Engineer: The target is the domain of unknown function DB domain-containing protein from Caenorhabditis angaria.

Target sequence: MKSQTLFTLLAFVVFSAQETTLPPIVRNASWECGADDISKSFSEFEIHSSCPELRDEINSCCLNHDKCYDDKKGQEYCDDIFCNCMDVRTRPSKECHKTASPTFCHAVRLFGHSAYEQGK

Starting minibinder: PPNSPALRELRRLQAEAYRFYKEILLPILDEGAAILEEIRRIKAESGGSEEGQRRIRELEEQLDEKKAQYNYQYDELKRIIREIRRLEAELQ

Predicted starting complex, target first:
Amino acid sequence: MKSQTLFTLLAFVVFSAQETTLPPIVRNASWECGADDISKSFSEFEIHSSCPELRDEINSCCLNHDKCYDDKKGQEYCDDIFCNCMDVRTRPSKECHKTASPTFCHAVRLFGHSAYEQGK
Amino acid sequence: PPNSPALRELRRLQAEAYRFYKEILLPILDEGAAILEEIRRIKAESGGSEEGQRRIRELEEQLDEKKAQYNYQYDELKRIIREIRRLEAELQ
Repeated sequence: MKSQTLFTLLAFVVFSAQETTLPPIVRNASWECGADDISKSFSEFEIHSSCPELRDEINSCCLNHDKCYDDKKGQEYCDDIFCNCMDVRTRPSKECHKTASPTFCHAVRLFGHSAYEQGK
Repeated sequence: PPNSPALRELRRLQAEAYRFYKEILLPILDEGAAILEEIRRIKAESGGSEEGQRRIRELEEQLDEKKAQYNYQYDELKRIIREIRRLEAELQ
């Protein structure tokens, strides 16, 4: 009787920990936030202007989003993970949390479909 | 050479491109996102009703118009960027 209750609790703890995991931070990788070289330049400039200390944290969200699309995990799922990553990772900067985070999130939700469907 | 007329023009074009992005593109993106959020809300709360479905179709048309506005303006920004790149190449 008691051992079944313990197994149920362990399964719940593992499930909850898995849902809160963010992608690892990759330091000094090339900037990947954007659909083309022009949008990448503007997004990189926006971060440099507002919260340069968060560059690698933010870029790691974009790297993971690209991999999520490439792995065909579902566009809405990938976008939800990305938007959560942006929300959490920009909290140390009030300016980036209010502006860049929702901007990047809105961009993938509105315009990500063609990139997802191409399956690069 | 620092402060050359060509370098000043390059800096002016870069500032113009950034202002275009912030003042023209971002407001359209934010308006489109607001429409998308309303569609998601209606689907969650009344997407099974005929009135909810009619509202969704109306908002989807407005969303397509905002996406087209954004894409048109993005093409205009590309023209500014191509000028910047040509000037950068000539300044070498």

Analyst: All structures and outcomes here are computed, with no laboratory measurement behind them.

Engineer: Would ordering A33S give me a better binder?

Analyst: No, a worse one is predicted. A33, in the binder's first helix, rests against target H106. Serine keeps that contact and adds a hydrogen bond to it, yet does not pay off. One possible reason is that serine suits a helix less well than alanine.

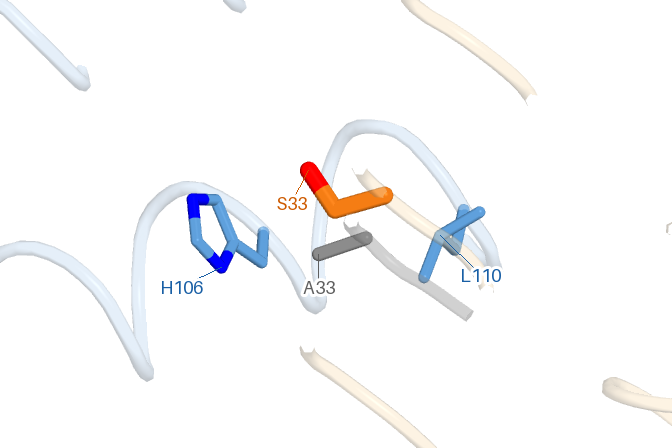
A33S beside target H106 and L110, with the old side chain gray, the new one orange and target residues blue. Throughout, dashed lines are the polar contacts of just the one model drawn; the text follows the consensus of the predictions, so the two can differ.

Engineer: What is your estimate for Y70L: stronger, weaker or unchanged binding?

Analyst: Weaker, by this estimate. Y70, in the second helix, lies against target F111. Leucine still reaches it, but may be a poorer partner than a broad aromatic ring.

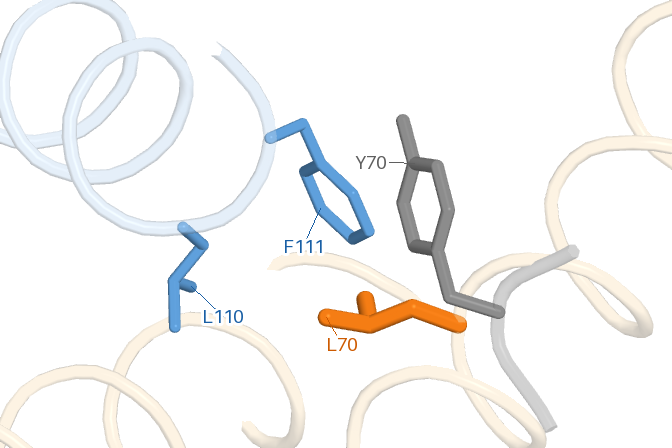
Y70L with target L110 and F111.

Engineer: Does A33N strengthen the binder's hold?

Analyst: No, predicted binding gets weaker. Asparagine touches target H106 just as alanine does. Like serine, it is more polar and less helix-friendly, which may explain why both fall short.

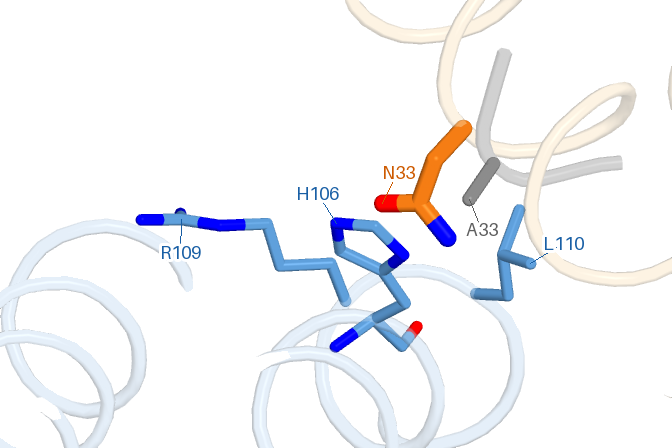
A33N with target H106, R109 and L110.

Engineer: Would K67D make a better binder?

Analyst: No, a far worse one is predicted. K67, in the second helix, lies along target L110 and F111 and hydrogen-bonds to the L110 backbone. With aspartate, no reliable bound arrangement emerges. A short, negative side chain presumably supplies neither lysine's reach nor its hydrogen-bond donor.

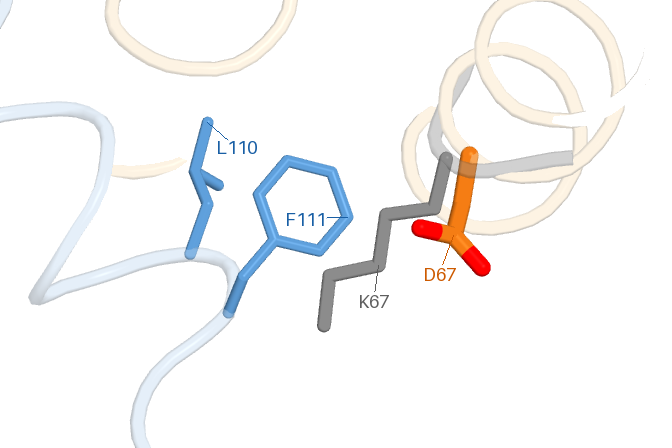
K67D laid onto the earlier design's pose, with target L110 and F111.

Engineer: Does K78V strengthen, weaken or preserve binding?

Analyst: It preserves it, by this estimate. K78, in the second helix, leans on target I38, whereas valine only grazes it. That contact seems dispensable, but with no gain the baseline remains the starting design.

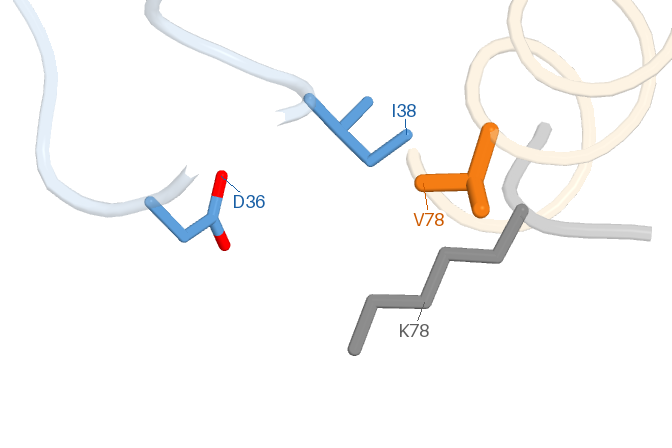
K78V with target D36 and I38.

Engineer: Does Y70G tighten the grip?

Analyst: No, the modelled grip weakens. Glycine leaves almost nothing against target F111, and binder K67 loses its hydrogen bond to the target backbone. Glycine can also loosen a helix. Both replacements for Y70 suggest that its ring is useful.

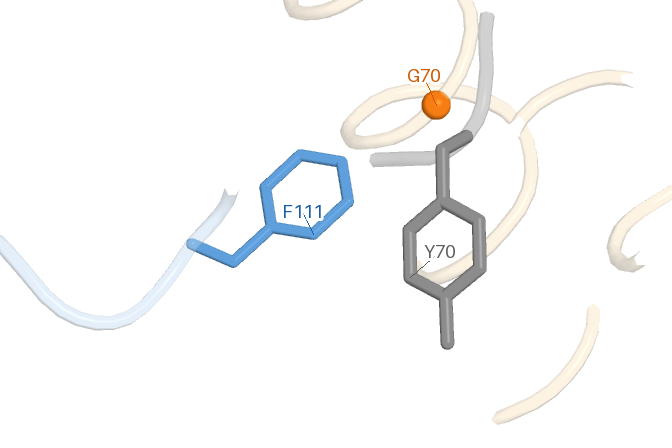
Y70G with target F111.

Engineer: Would ordering A33P get me a better binder?

Analyst: No, a far worse one is expected. Alanine's fit against target H106 gives way to a complex that cannot be placed with confidence. Proline lacks the backbone hydrogen a helix needs, so it probably distorts this stretch.

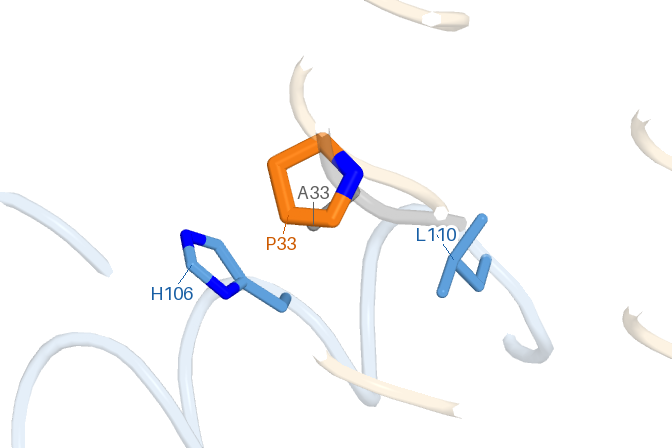
A33P with target H106 and L110.

Engineer: What is your best estimate for R85H?

Analyst: Predicted binding is preserved, and the baseline stays. R85, late in the second helix, skims target D37 and I38, while histidine skims target S41. The variant also drops the hydrogen bond from binder Y74 to target D36, so losing that bond, as several weaker variants also do, need not be costly.

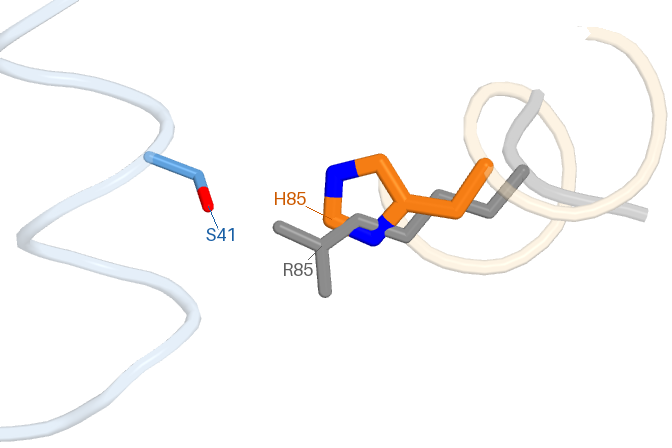
R85H with target S41, the old binder laid onto the new pose.

Engineer: Does K67H strengthen the hold?

Analyst: No, predicted binding gets far weaker. Histidine still meets target F111, but gives up both the packing and the backbone hydrogen bond at target L110. As with aspartate, the likely problem is losing lysine's long, flexible arm and charged tip.

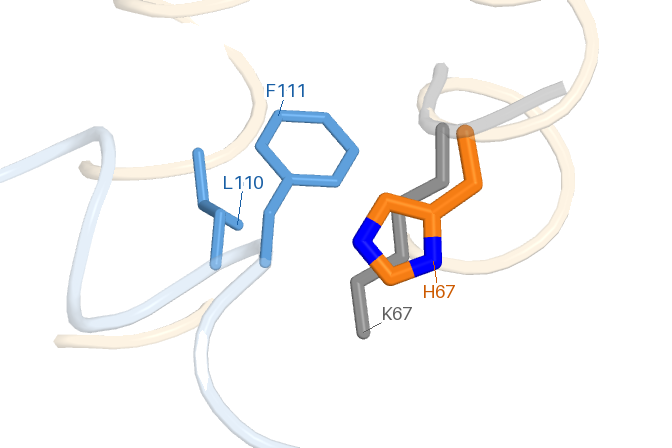
K67H with target L110 and F111.

Engineer: Would D30N give me a better binder?

Analyst: Yes, a better one is predicted, and it becomes the baseline. D30, in the first helix, hardly meets target H106, while asparagine hydrogen-bonds to it. The neutral amide is similar in size but can donate as well as accept hydrogen bonds, which may suit this histidine.

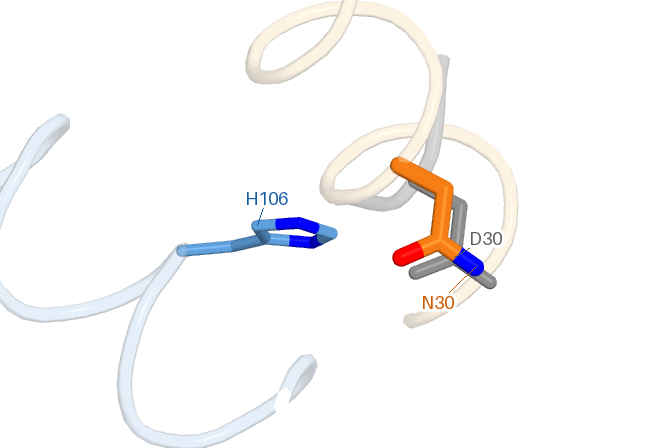
D30N with target H106.

Engineer: Will I81V strengthen, weaken or preserve binding?

Analyst: Strengthen it, by this estimate, so it joins the baseline. I81, in the second helix, contacts target I38 and F42, and valine keeps only I38 in this variant. A smaller hydrophobic side chain might let the surfaces settle together, but the contacts do not explain the gain.

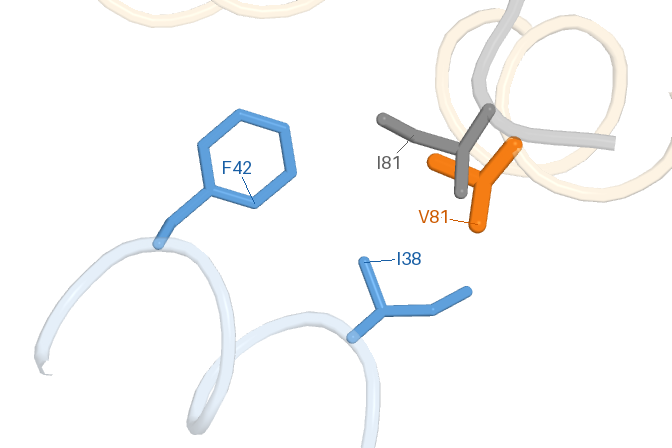
I81V with target I38 and F42.

Engineer: Does Y74H improve the hold?

Analyst: No, computed binding gets weaker. Y74, in the second helix, touches target D36 and I38 and hydrogen-bonds to D36 and the S39 backbone. The shorter histidine only brushes S39, and a new salt bridge from binder K78 to target D36 does not make up the difference.

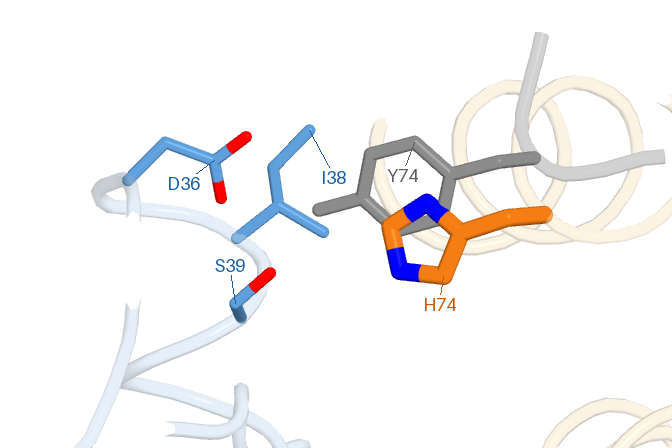
Y74H with target D36, I38 and S39.

Engineer: Would ordering Y18L give me a better binder?

Analyst: Yes, a better one is predicted, and it is carried forward. Y18, in the first helix, sits against target F45, while leucine engages both F42 and F45, plausibly fitting those rings better. Binder Y21 also gains a hydrogen bond to target E46. Binder Y74 loses its hydrogen bonds, so those alone may not explain the Y74H result.

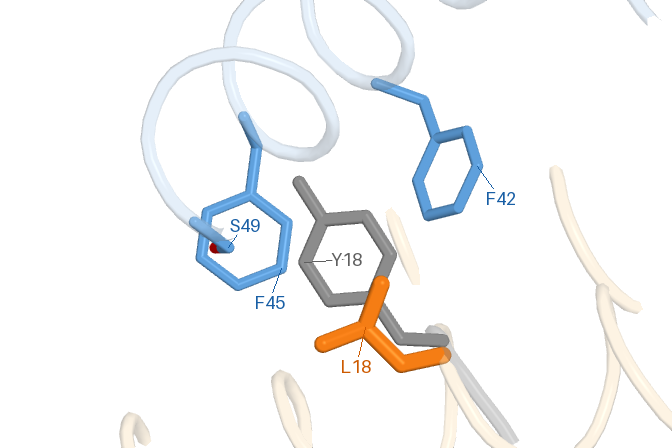
Y18L with target F42, F45 and S49, the old binder laid onto the new pose.

Engineer: How do you expect L29R to affect binding?

Analyst: It weakens it greatly, by this estimate. L29, in the first helix, nestles among target T103, H106, L110 and F111. Arginine makes only glancing contacts there, probably because this largely hydrophobic patch accommodates a charge poorly.

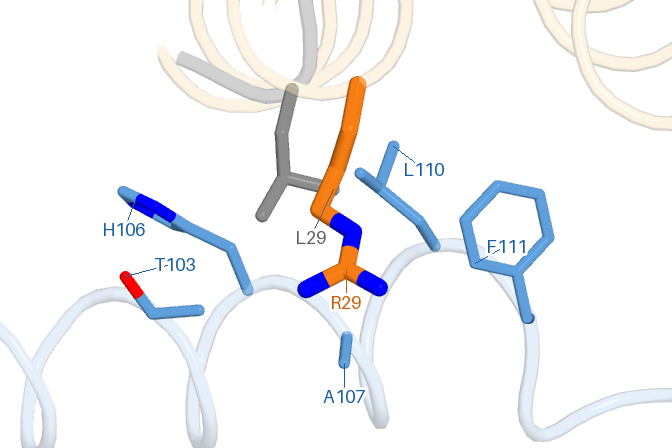
L29R with target T103, H106, A107, L110 and F111.

Engineer: Does R40I strengthen binding?

Analyst: No, predicted binding gets far weaker. In the baseline, R40 of the first helix sits near the like-charged target R109, and isoleucine makes no lasting target contact. Relieving repulsion should help, so these contacts leave the drop unexplained. However, R40 forms a salt bridge with target E76 in the starting design, so attraction to nearby acids may matter.

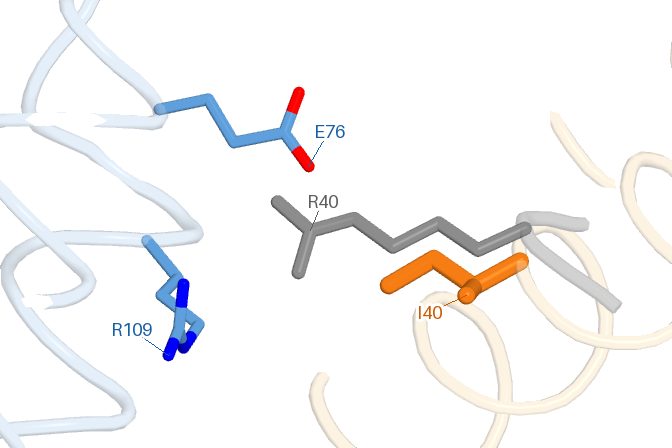
R40I with target E76 and R109.

Engineer: Would R85K be a better binder to order?

Analyst: No, an equivalent one is predicted, so it is not kept. Arginine skims target D37, I38 and S41, and lysine skims the last two. As with histidine, this peripheral position seems to contribute little.

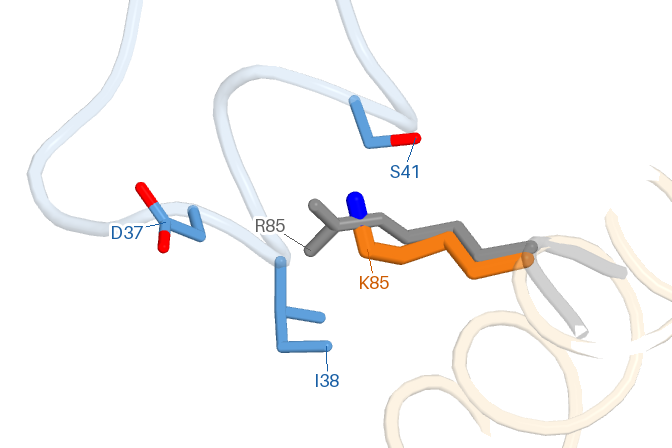
R85K with target D37, I38 and S41.

Engineer: Does L77F strengthen, weaken or preserve binding?

Analyst: It preserves it, by this estimate, and the baseline keeps leucine. Either side chain contacts target F42 from the second helix. Binder K22 gains a salt bridge to target E95 while binder L29 loses much of its packing, and these shifts may cancel.

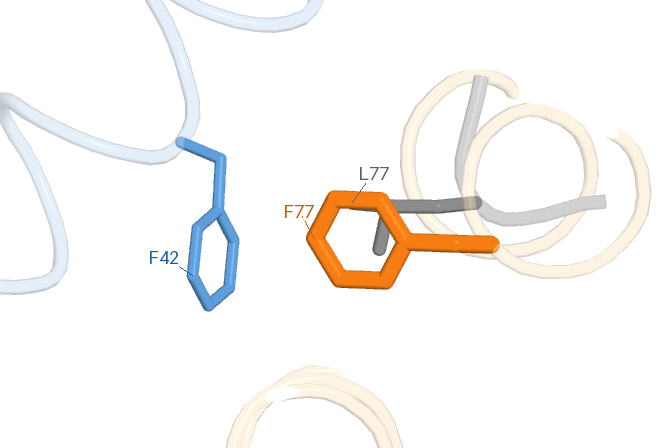
L77F with target F42.

Engineer: Does Y21H strengthen the hold?

Analyst: Yes, it strengthens predicted binding and enters the baseline. Y21, in the first helix, touches target F42 and hydrogen-bonds to target E46. Histidine keeps F42 but turns to target T103 for packing and a hydrogen bond, and binder L26 gains contact with target T99. The smaller ring may bridge these target helices better, although binder L29 loses target L110 and F111.

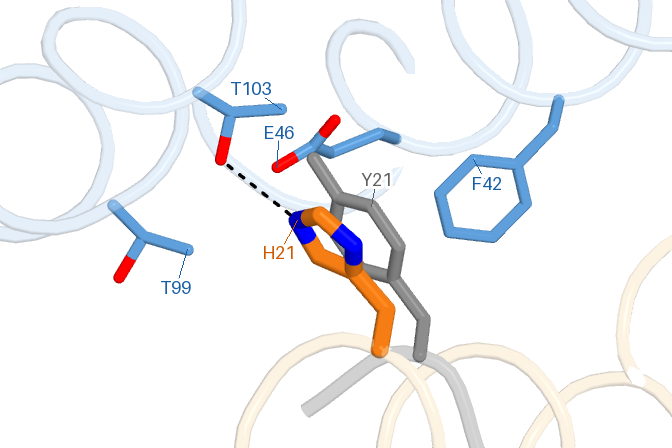
Y21H with target F42, E46, T99 and T103.

Engineer: Would ordering A17K give me a better binder?

Analyst: No, a far worse one is predicted. Both side chains touch target F42 from the first helix, but with lysine, binder L18 loses F42 and binder H21 loses its hydrogen bond to target T103. The long, charged side chain probably crowds its neighbours out of place.

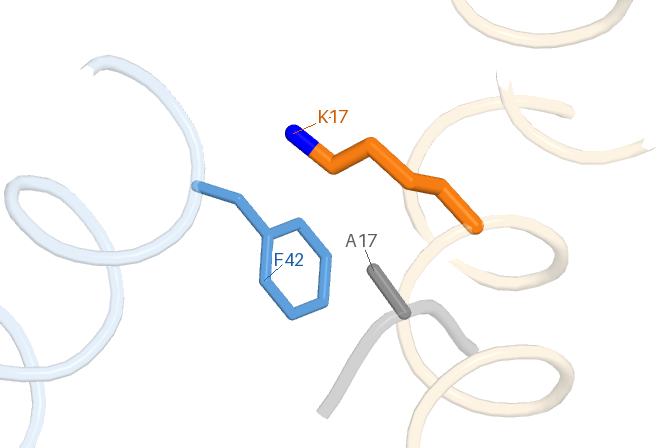
A17K with target F42.

Engineer: Which design comes out best?

Analyst: D30N+I81V+Y18L+Y21H, which is predicted to bind far better than the start and has a confidently modelled interface.

Final sequence: PPNSPALRELRRLQAEALRFHKEILLPILNEGAAILEEIRRIKAESGGSEEGQRRIRELEEQLDEKKAQYNYQYDELKRIVREIRRLEAELQ

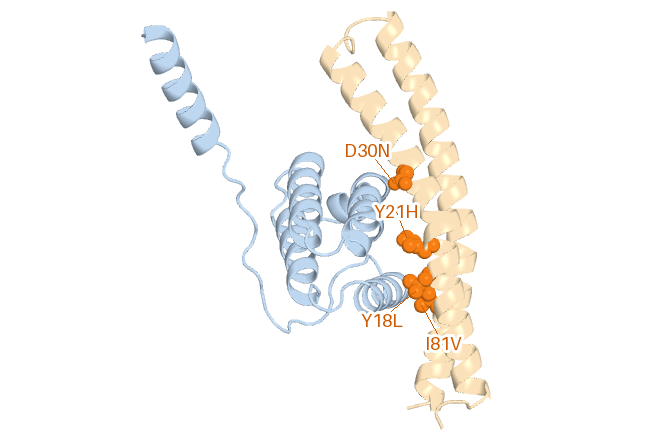
The final complex, with the target pale blue, the binder pale orange and side chains that differ from the start as orange spheres.

Engineer: What does this target want from a binder?

Analyst: The predictions favor compact hydrophobic side chains around target I38, F42 and F45: alanine at binder position 17, leucine at 18, valine at 81, and leucine or phenylalanine at 77. Histidine at 21 links target F42 to T103. Around target H106, they favor binder L29, a hydrogen-bonding N30 and a small A33.

At target L110 and F111, they favor binder K67, which reaches the backbone, and the ring of Y70. Binder R40 is worth keeping, since it pairs with target E76 and D80 in the final model. Tyrosine is preferred to histidine at binder position 74, while 78 and 85 tolerate the replacements tried.

They argue against adding charge at binder positions 17 or 29, shortening K67, making 40 hydrophobic, or putting polar residues or proline at 33. An extra hydrogen bond is no guarantee of better predicted binding, because the side chain that makes it must also suit its surroundings.